The target was a histidine kinase from Acetobacteraceae, possibly a single domain of it: MPPTPQTKDQTTPDTADVAGIRAHLHDIRGLLSPAMMQADILSAHPDARVRAGAEAIIKAIEATVGRMDQIRRTCLPARRKDE

The starting design was a 94-residue minibinder: SVEVLRREEAAGLEFVLRREGDRFLIRIRHLARPGKPPLEFPLPPGTTRADAERAFERLVRRFRLIVSRDNYERFGPDGYFENLQALAEANRRQ

In silico complex, binder last:
């Protein structure tokens, strides 16, 4: 009987959910930009303790962006069509 | 007394590394809105020229990476400028 695979039994994200997730990921990247900039400025500081803190912040932001990229690649539909 | 060391463009913004006296400064301008005052981010006192250039290069490179992967119109040049403006204002209050 064909009524089995209804809308609720799927784990595939809806198109609206995908667009929302993409929007959030892009918004988060934009919000991280000023933090990365401040950290890059501080990475030029003459005090080594300040530089070390700045580099730790940079690494954390880079790791965060990397995780966001993984979310985009693994949880959102691919859009391969230019092949 | 004002010397431009580096200039780059990304996402409709202009980034300039300047020397003003004995300090370095990153200046950011909205290319589509020339009436908006540029944003200014002084580098810490005592920063060497080599460190200033290195910091500028990293900053622009990272900004380009963030922007080049952004397909949403929400953050275009206006959005990025506005976020950086808030940072510039916060830095002035320090």
């Amino acid at each position: 009987m064909p009524p089995t695979p209804q809308t609720k039994d799927q784990t595939t994200p809806d198109t609206a959910d995908v667009a929302g997730i993409r929007a959030h990921l892009h918004d988060i990247r934009g919000l991280l930009s000023p933090a990365m900039m401040q950290a890059d400025i501080l990475s030029a500081h003459p005090d080594a303790r300040v530089r070390a803190g700045a580099e730790a912040i940079i690494k954390a932001i880079e790791a965060t962006v990397g995780r966001m990229d993984q979310i985009r690649r693994t949880c959102l539909p691919a859009r391969r069509k230019d092949e | 007394s004002v010397e431009v060391l580096r200039r780059e463009e990304a996402a409709g913004l202009e980034f300039v590394l300047r020397r003003e006296g004995d300090r370095f400064l990153i200046r950011i301008r909205h290319l589509a809105r020339p009436g908006k005052p540029p944003l200014e981010f002084p580098l810490p006192p005592g920063t060497t020229r080599a460190d200033a250039e290195r910091a500028f290069e990293r900053l622009v490179r990272r900004f380009r990476l963030i922007v080049s992967r952004d397909n949403y119109e929400r953050f275009g040049p206006d959005g990025y400028f506005e976020n950086l403006q808030a940072l510039a204002e916060a830095n002035r209050r320090q």

The site lay mainly along a target helix. Near one end were the polar His26, Asp27 and Arg29, in the middle Gly30, Ser33, Pro34, Met36 and Met37, and farther along Asp40, Ile41 and Ala44. A second target helix contributed Glu55, Ile58 and Glu62. The binder met this surface with three helices, two strands and a loop.

All structures and all verdicts on binding came from computation, not from experiment. Each variant was built on, and compared with, the baseline, meaning the best design up to that point. Mutated positions always belong to the binder.

## Variant 1: positions 62, 63 and 74

Arginine 62 to lysine, phenylalanine 63 to tyrosine and arginine 74 to tyrosine together lowered predicted affinity. In the binder's first helix, Arg62 had formed salt bridges with target Asp40 and Glu62, while Phe63 only grazed Ser33. In its second helix, Arg74 had paired with target Asp27. The variant could not be placed reliably, so its contacts were unknown. Disturbed charge pairing was a plausible cause, since lysine offers fewer hydrogen-bond donors than arginine and tyrosine is uncharged.

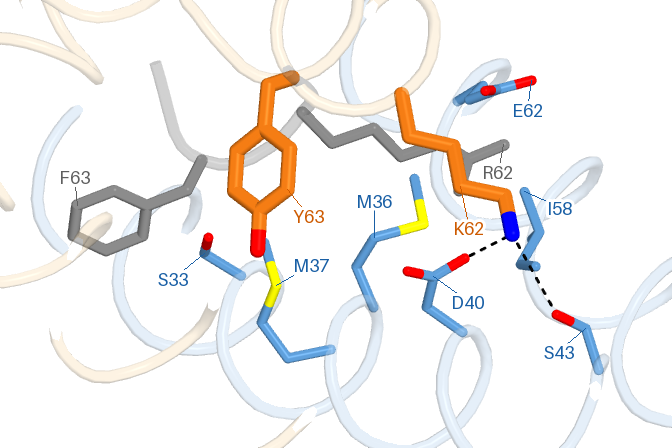
Arginine 62 to lysine and phenylalanine 63 to tyrosine, with old side chains in gray, new ones in orange, and target residues including Ser33, Asp40 and Glu62 in blue. In every panel, a dashed line is a polar contact in that particular model; the text follows the consensus of the predictions, so the two can differ.

## Variant 2: positions 75 and 84

With phenylalanine 75 to tyrosine and leucine 84 to phenylalanine, predicted binding was reduced. Phe75, in the second helix, had rested against target Asp27 and Gly30, and Leu84, in the third, against Met37. Both mutations added bulk and may have crowded the interface, but no dependable model of the complex emerged to show it.

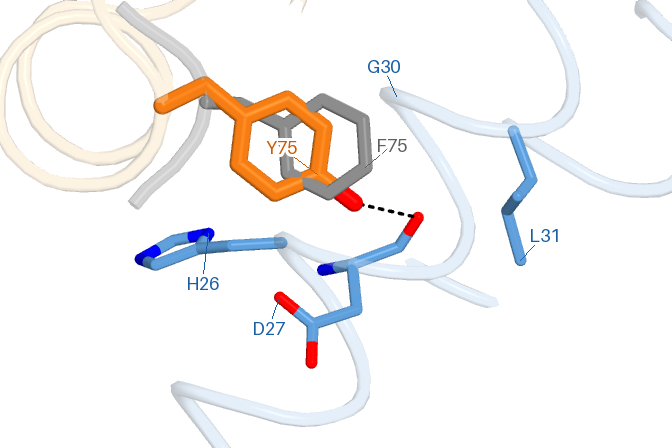
Phenylalanine 75 to tyrosine beside target His26, Asp27, Gly30 and Leu31.

## Variant 3: positions 68 and 72

Serine 68 to proline and tyrosine 72 to leucine greatly improved predicted binding, and this variant became the baseline. Neither position touched the target consistently before or after, and the only gain was binder Phe75 meeting target His26. The contacts therefore explained little. Proline restricts the backbone, so it may have steadied the loop leading into the second helix, which carried Leu72, but the two mutations were never separated.

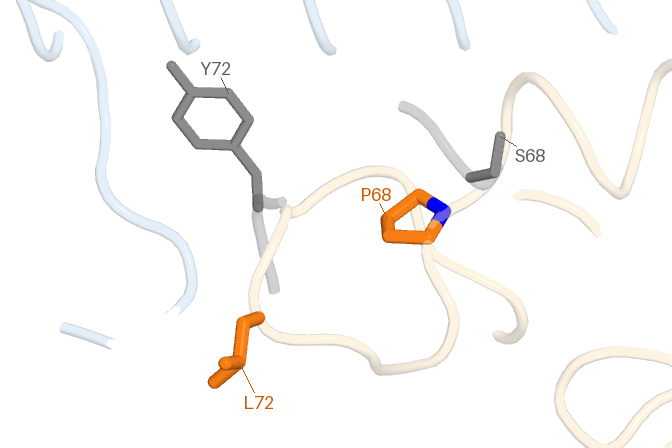
Serine 68 to proline and tyrosine 72 to leucine, with the old binder laid onto the new pose and no target residue near enough to draw.

## Variant 4: position 84

Leucine 84 to phenylalanine, on its own, made predicted affinity much lower. Leu84 had lain against target Pro34 and Met37, and the ring kept both and also reached Ser33. Elsewhere, binder Phe75 gained contact with target Asp27, while binder Leu43 lost Ile41. The larger side chain may have altered how this particular baseline sat on the helix. Touching more of the target locally did not guarantee a better fit overall.

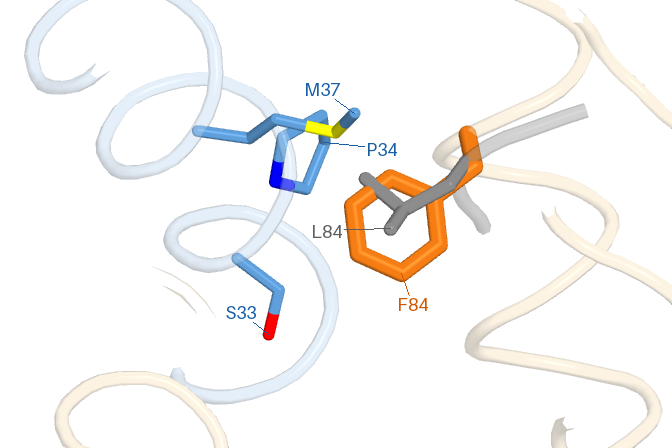
Leucine 84 to phenylalanine against target Ser33, Pro34 and Met37.

## Variant 5: position 62

The modelled interface improved markedly with arginine 62 to histidine, which was carried forward. Arg62 had touched target Met36 and formed salt bridges with Asp40 and Glu62. His62 hydrogen-bonded to the same acids and packed against them as well as Met36 and Ile58, while binder Leu65 gained contact with target Val65. A compact ring with two polar nitrogens apparently suited this partly acidic, partly hydrophobic spot better than a long, flexible cation.

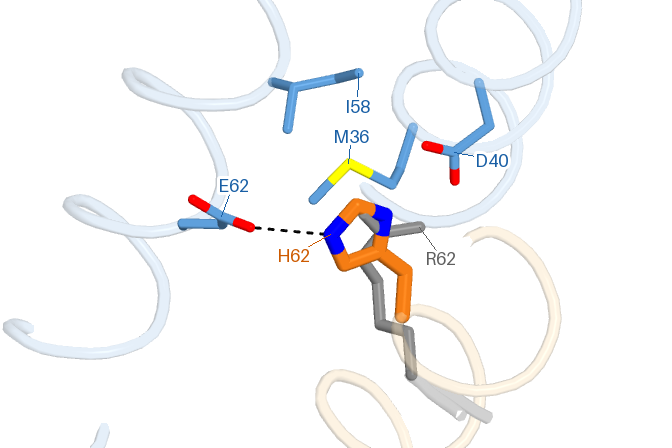
Arginine 62 to histidine among target Met36, Asp40, Ile58 and Glu62.

## Variant 6: positions 43 and 87

Leucine 43 to tryptophan and leucine 87 to glycine caused the modelled interface to deteriorate sharply. In the loop, Trp43 packed against target Ile41 and Ala44 and hydrogen-bonded to the backbone of Ile41, a residue the leucine had only brushed. In the third helix, Gly87 gave up the leucine's contacts with target Pro34 and Met37. The binder shifted, and its Leu59 and His62 lost their hold on target Asp40. The added bulk, the missing side chain or glycine's poor fit to helices could each have contributed.

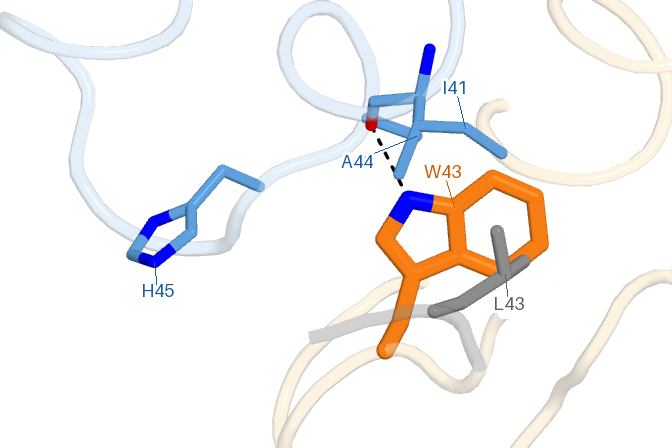
Leucine 43 to tryptophan near target Ile41, Ala44 and His45.

## Variant 7: positions 79, 83 and 84

Three mutations in the third helix, glycine 79 to serine, asparagine 83 to arginine and leucine 84 to phenylalanine, gave higher predicted affinity and a new baseline. Ser79 hydrogen-bonded to target His26, where glycine had made no lasting contact. Arg83 gave up asparagine's hydrogen bond to the Gly30 backbone and lay along target Gly30, Leu31 and Pro34. Phe84 again added Ser33 to Pro34 and Met37.

The credit belonged to the set. Phe84 had been unfavorable alone in variant 4, so either its effect depended on its surroundings, which now included His62, or its companions outweighed it.

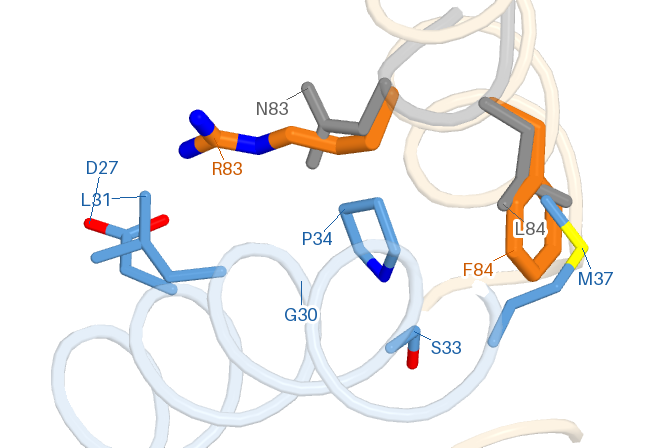
Asparagine 83 to arginine and leucine 84 to phenylalanine along target Gly30, Leu31, Ser33, Pro34 and Met37.

## Variant 8: position 83

Arginine 83 to glutamine left predicted binding essentially unchanged, and the baseline kept arginine. Gln83 still covered target Gly30 and Pro34, though it no longer reached Leu31. This suggested that neither the positive charge nor the extra reach mattered much here.

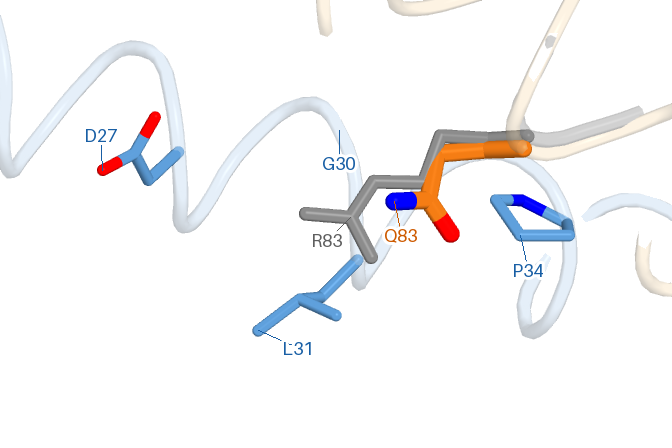
Arginine 83 to glutamine beside target Asp27, Gly30, Leu31 and Pro34.

## Variant 9: position 58

Predicted affinity was far lower after arginine 58 to leucine. From the first helix, Arg58 had formed a salt bridge with target Glu55, whereas the short, uncharged leucine only skimmed Asp40 and Ser43. Distant interactions also disappeared, including binder Asp70 with target Arg72 and binder Asn71 with target His26. A few new contacts did not compensate, which suggested that the salt bridge helped position the whole binder.

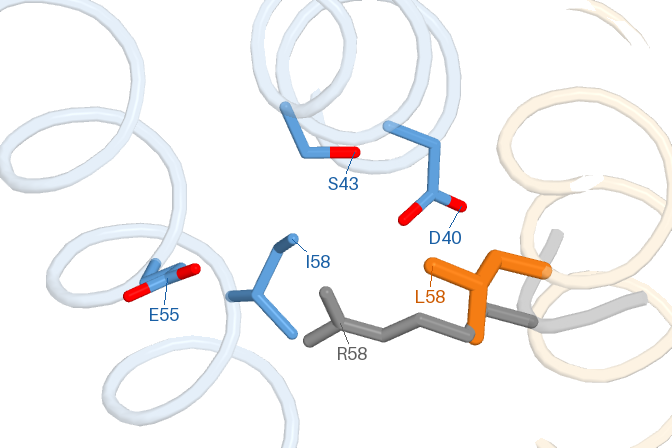
Arginine 58 to leucine near target Asp40, Ser43, Glu55 and Ile58.

## Variant 10: positions 28, 46 and 79

The combination of isoleucine 28 to phenylalanine, glycine 46 to tryptophan and serine 79 to histidine strongly reduced predicted binding. Ile28, on a strand, had touched target Met37, the loop residue Gly46 had lain at the fringe near target Pro46, and Ser79 had bonded to His26. Every replacement was larger, making crowding a reasonable guess, but the binder's placement was too uncertain to tell.

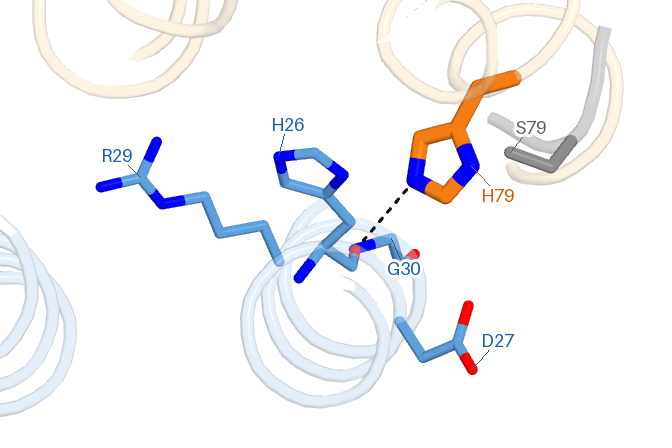
Serine 79 to histidine near target His26, Asp27, Arg29 and Gly30.

## Variant 11: positions 71 and 84

With asparagine 71 to aspartate and phenylalanine 84 to leucine, predicted affinity stayed about level, and neither mutation was kept. Asp71, in the second helix, preserved the hydrogen bond to target His26 and added a salt bridge with Arg29. Leu84 retained target Pro34 and Met37 but lost Ser33. The effects may both have been small or may have cancelled. Either way, a comparable design was possible without the ring at 84.

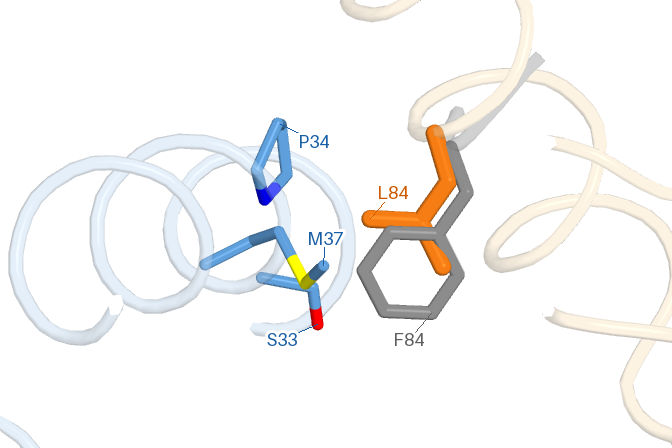
Phenylalanine 84 to leucine against target Ser33, Pro34 and Met37.

## Variant 12: positions 41, 70 and 80

The modelled interface deteriorated badly with phenylalanine 41 to histidine, aspartate 70 to threonine and tyrosine 80 to phenylalanine, and no trustworthy pose was found. In the baseline, the strand residue Phe41 had packed against target Met37, Asp70 had paired with Arg72, and Tyr80 had hydrogen-bonded to His26. The mutations took away hydrophobic character, a charge and a hydroxyl, respectively, and any of these losses could have mattered.

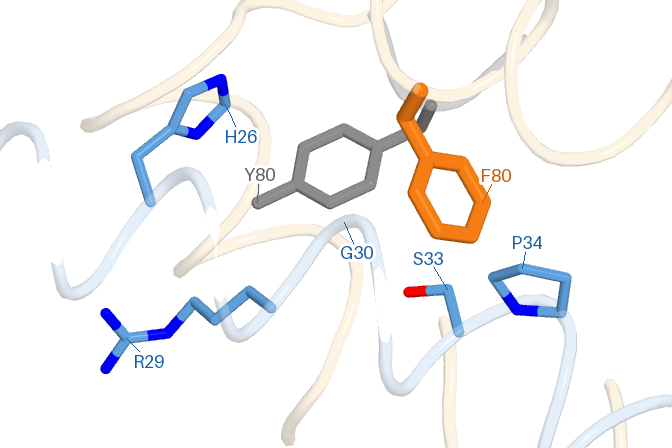
Tyrosine 80 to phenylalanine near target His26, Arg29 and Gly30, with the variant laid onto the earlier design's pose.

## Variant 13: position 80

Tyrosine 80 to glutamate reduced predicted binding. Besides bonding to target His26, this third-helix tyrosine had packed against His26, Arg29 and Gly30. Glu80 replaced all of that with a hydrogen bond to Ser33 and formed no salt bridge with Arg29. Glycine leaves a shallow, exposed patch on a helix, and a flat ring probably covered it better than a carboxylate could.

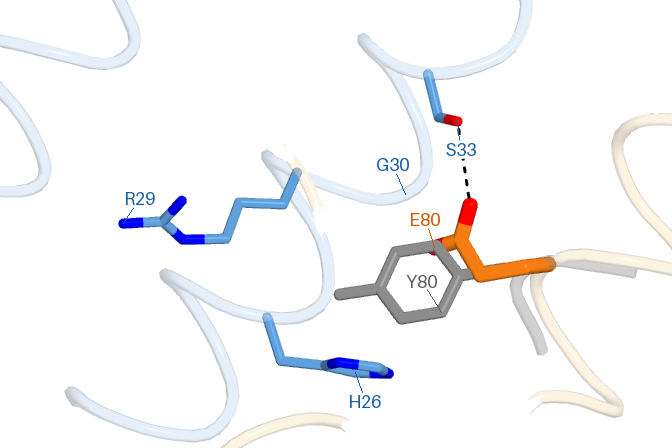
Tyrosine 80 to glutamate facing target His26, Arg29, Gly30 and Ser33.

## Variant 14: positions 45, 62 and 70

Proline 45 to valine, histidine 62 to lysine and aspartate 70 to tyrosine resulted in much lower predicted affinity. The complex could not be modelled with confidence. The loop residue Pro45 had scarcely met target Pro46, but His62 had bonded to target Asp40 and Glu62, and Asp70 had paired with Arg72. Lysine at 62 had now appeared in two unfavorable variants, as had loss of Asp70, though always alongside other mutations.

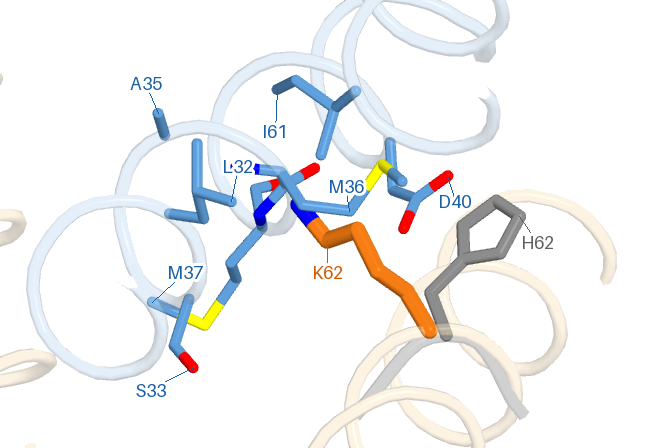
Histidine 62 to lysine near target Met36, Met37, Asp40 and Ile61, with the variant laid onto the earlier design's pose.

## Variant 15: positions 80 and 83

When tyrosine 80 to glutamate was combined with arginine 83 to glutamine, predicted binding was reduced. Glu80 made only glancing contact with target His26 and Ser33, while Gln83 stayed on Gly30 and Pro34. Because glutamine alone had been neutral and glutamate alone unfavorable, losing the tyrosine was the likelier cause.

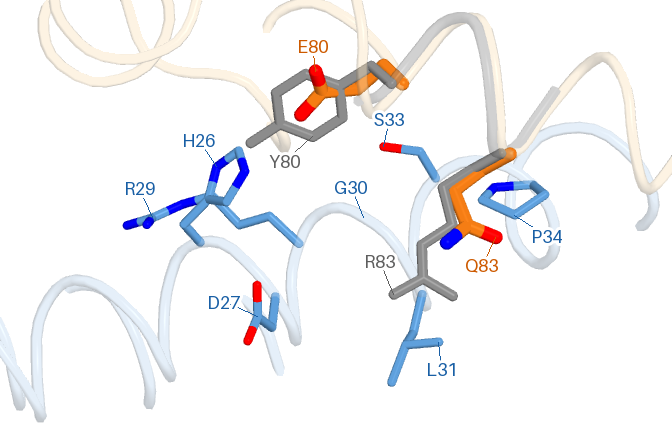
Tyrosine 80 to glutamate and arginine 83 to glutamine beside target His26, Arg29, Gly30 and Pro34.

## Variant 16: positions 66 and 83

Isoleucine 66 to serine and arginine 83 to tyrosine lowered predicted affinity substantially. In the first helix, Ile66 had packed against target Arg29, Leu32 and Met36 and made a backbone hydrogen bond to Arg29. Ser66 was left in only faint contact with Arg29 and Ser33. Tyr83 kept arginine's partners, target Gly30, Leu31 and Pro34. This pointed to lost hydrophobic packing at 66, although a cost from the tyrosine could not be excluded.

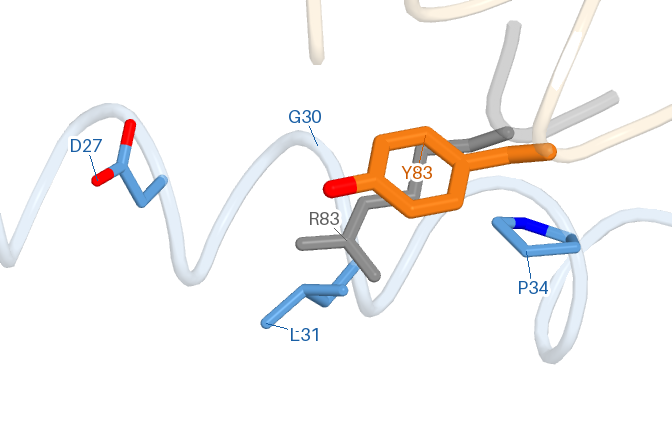
Arginine 83 to tyrosine beside target Asp27, Gly30, Leu31 and Pro34.

## The final design and what the predictions favored

The best design overall was variant 7: SVEVLRREEAAGLEFVLRREGDRFLIRIRHLARPGKPPLEFPLPPGTTRADAERAFERLVRHFRLIVPRDNLERFGPDSYFERFQALAEANRRQ

It differed from the start by His62, Pro68, Leu72, Ser79, Arg83 and Phe84. Its predicted binding was greatly improved, and its interface was modelled with confidence.

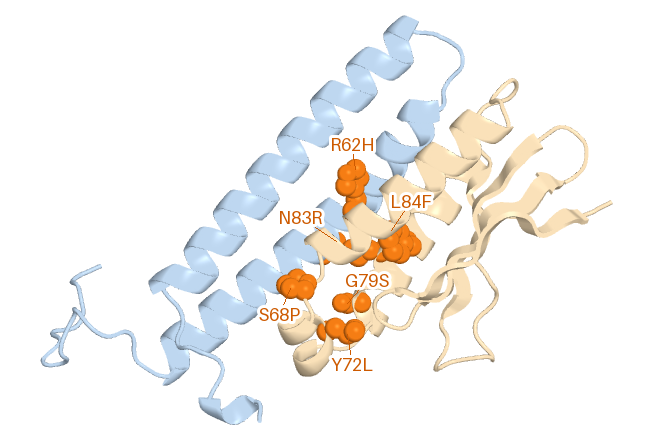
The whole final complex, with the target in pale blue, the binder in pale orange and side chains that differ from the start as orange spheres.

Single mutations gave the clearest guidance. The predictions favored a positive side chain at binder position 58 to meet target Glu55, histidine at 62 between target Asp40 and Glu62, and tyrosine at 80 over target His26, Arg29 and Gly30. Position 83 accepted either arginine or glutamine.

Combined mutations suggested, less firmly, keeping Pro68 with Leu72, a small polar residue at 79 for target His26, and an acid at 70 for target Arg72. They also favored hydrophobic side chains at 66 against target Leu32 and Met36, and at 28, 41, 84 and 87 around target Pro34 and Met37.

The models argued against stripping the charge from 58, placing an acid at 80, or shrinking 66 and 87 to serine and glycine, the last two judged only in combination. Extra bulk at the interface called for caution, because it often accompanied reduced predicted binding, and phenylalanine at 84 was favored only as part of a set.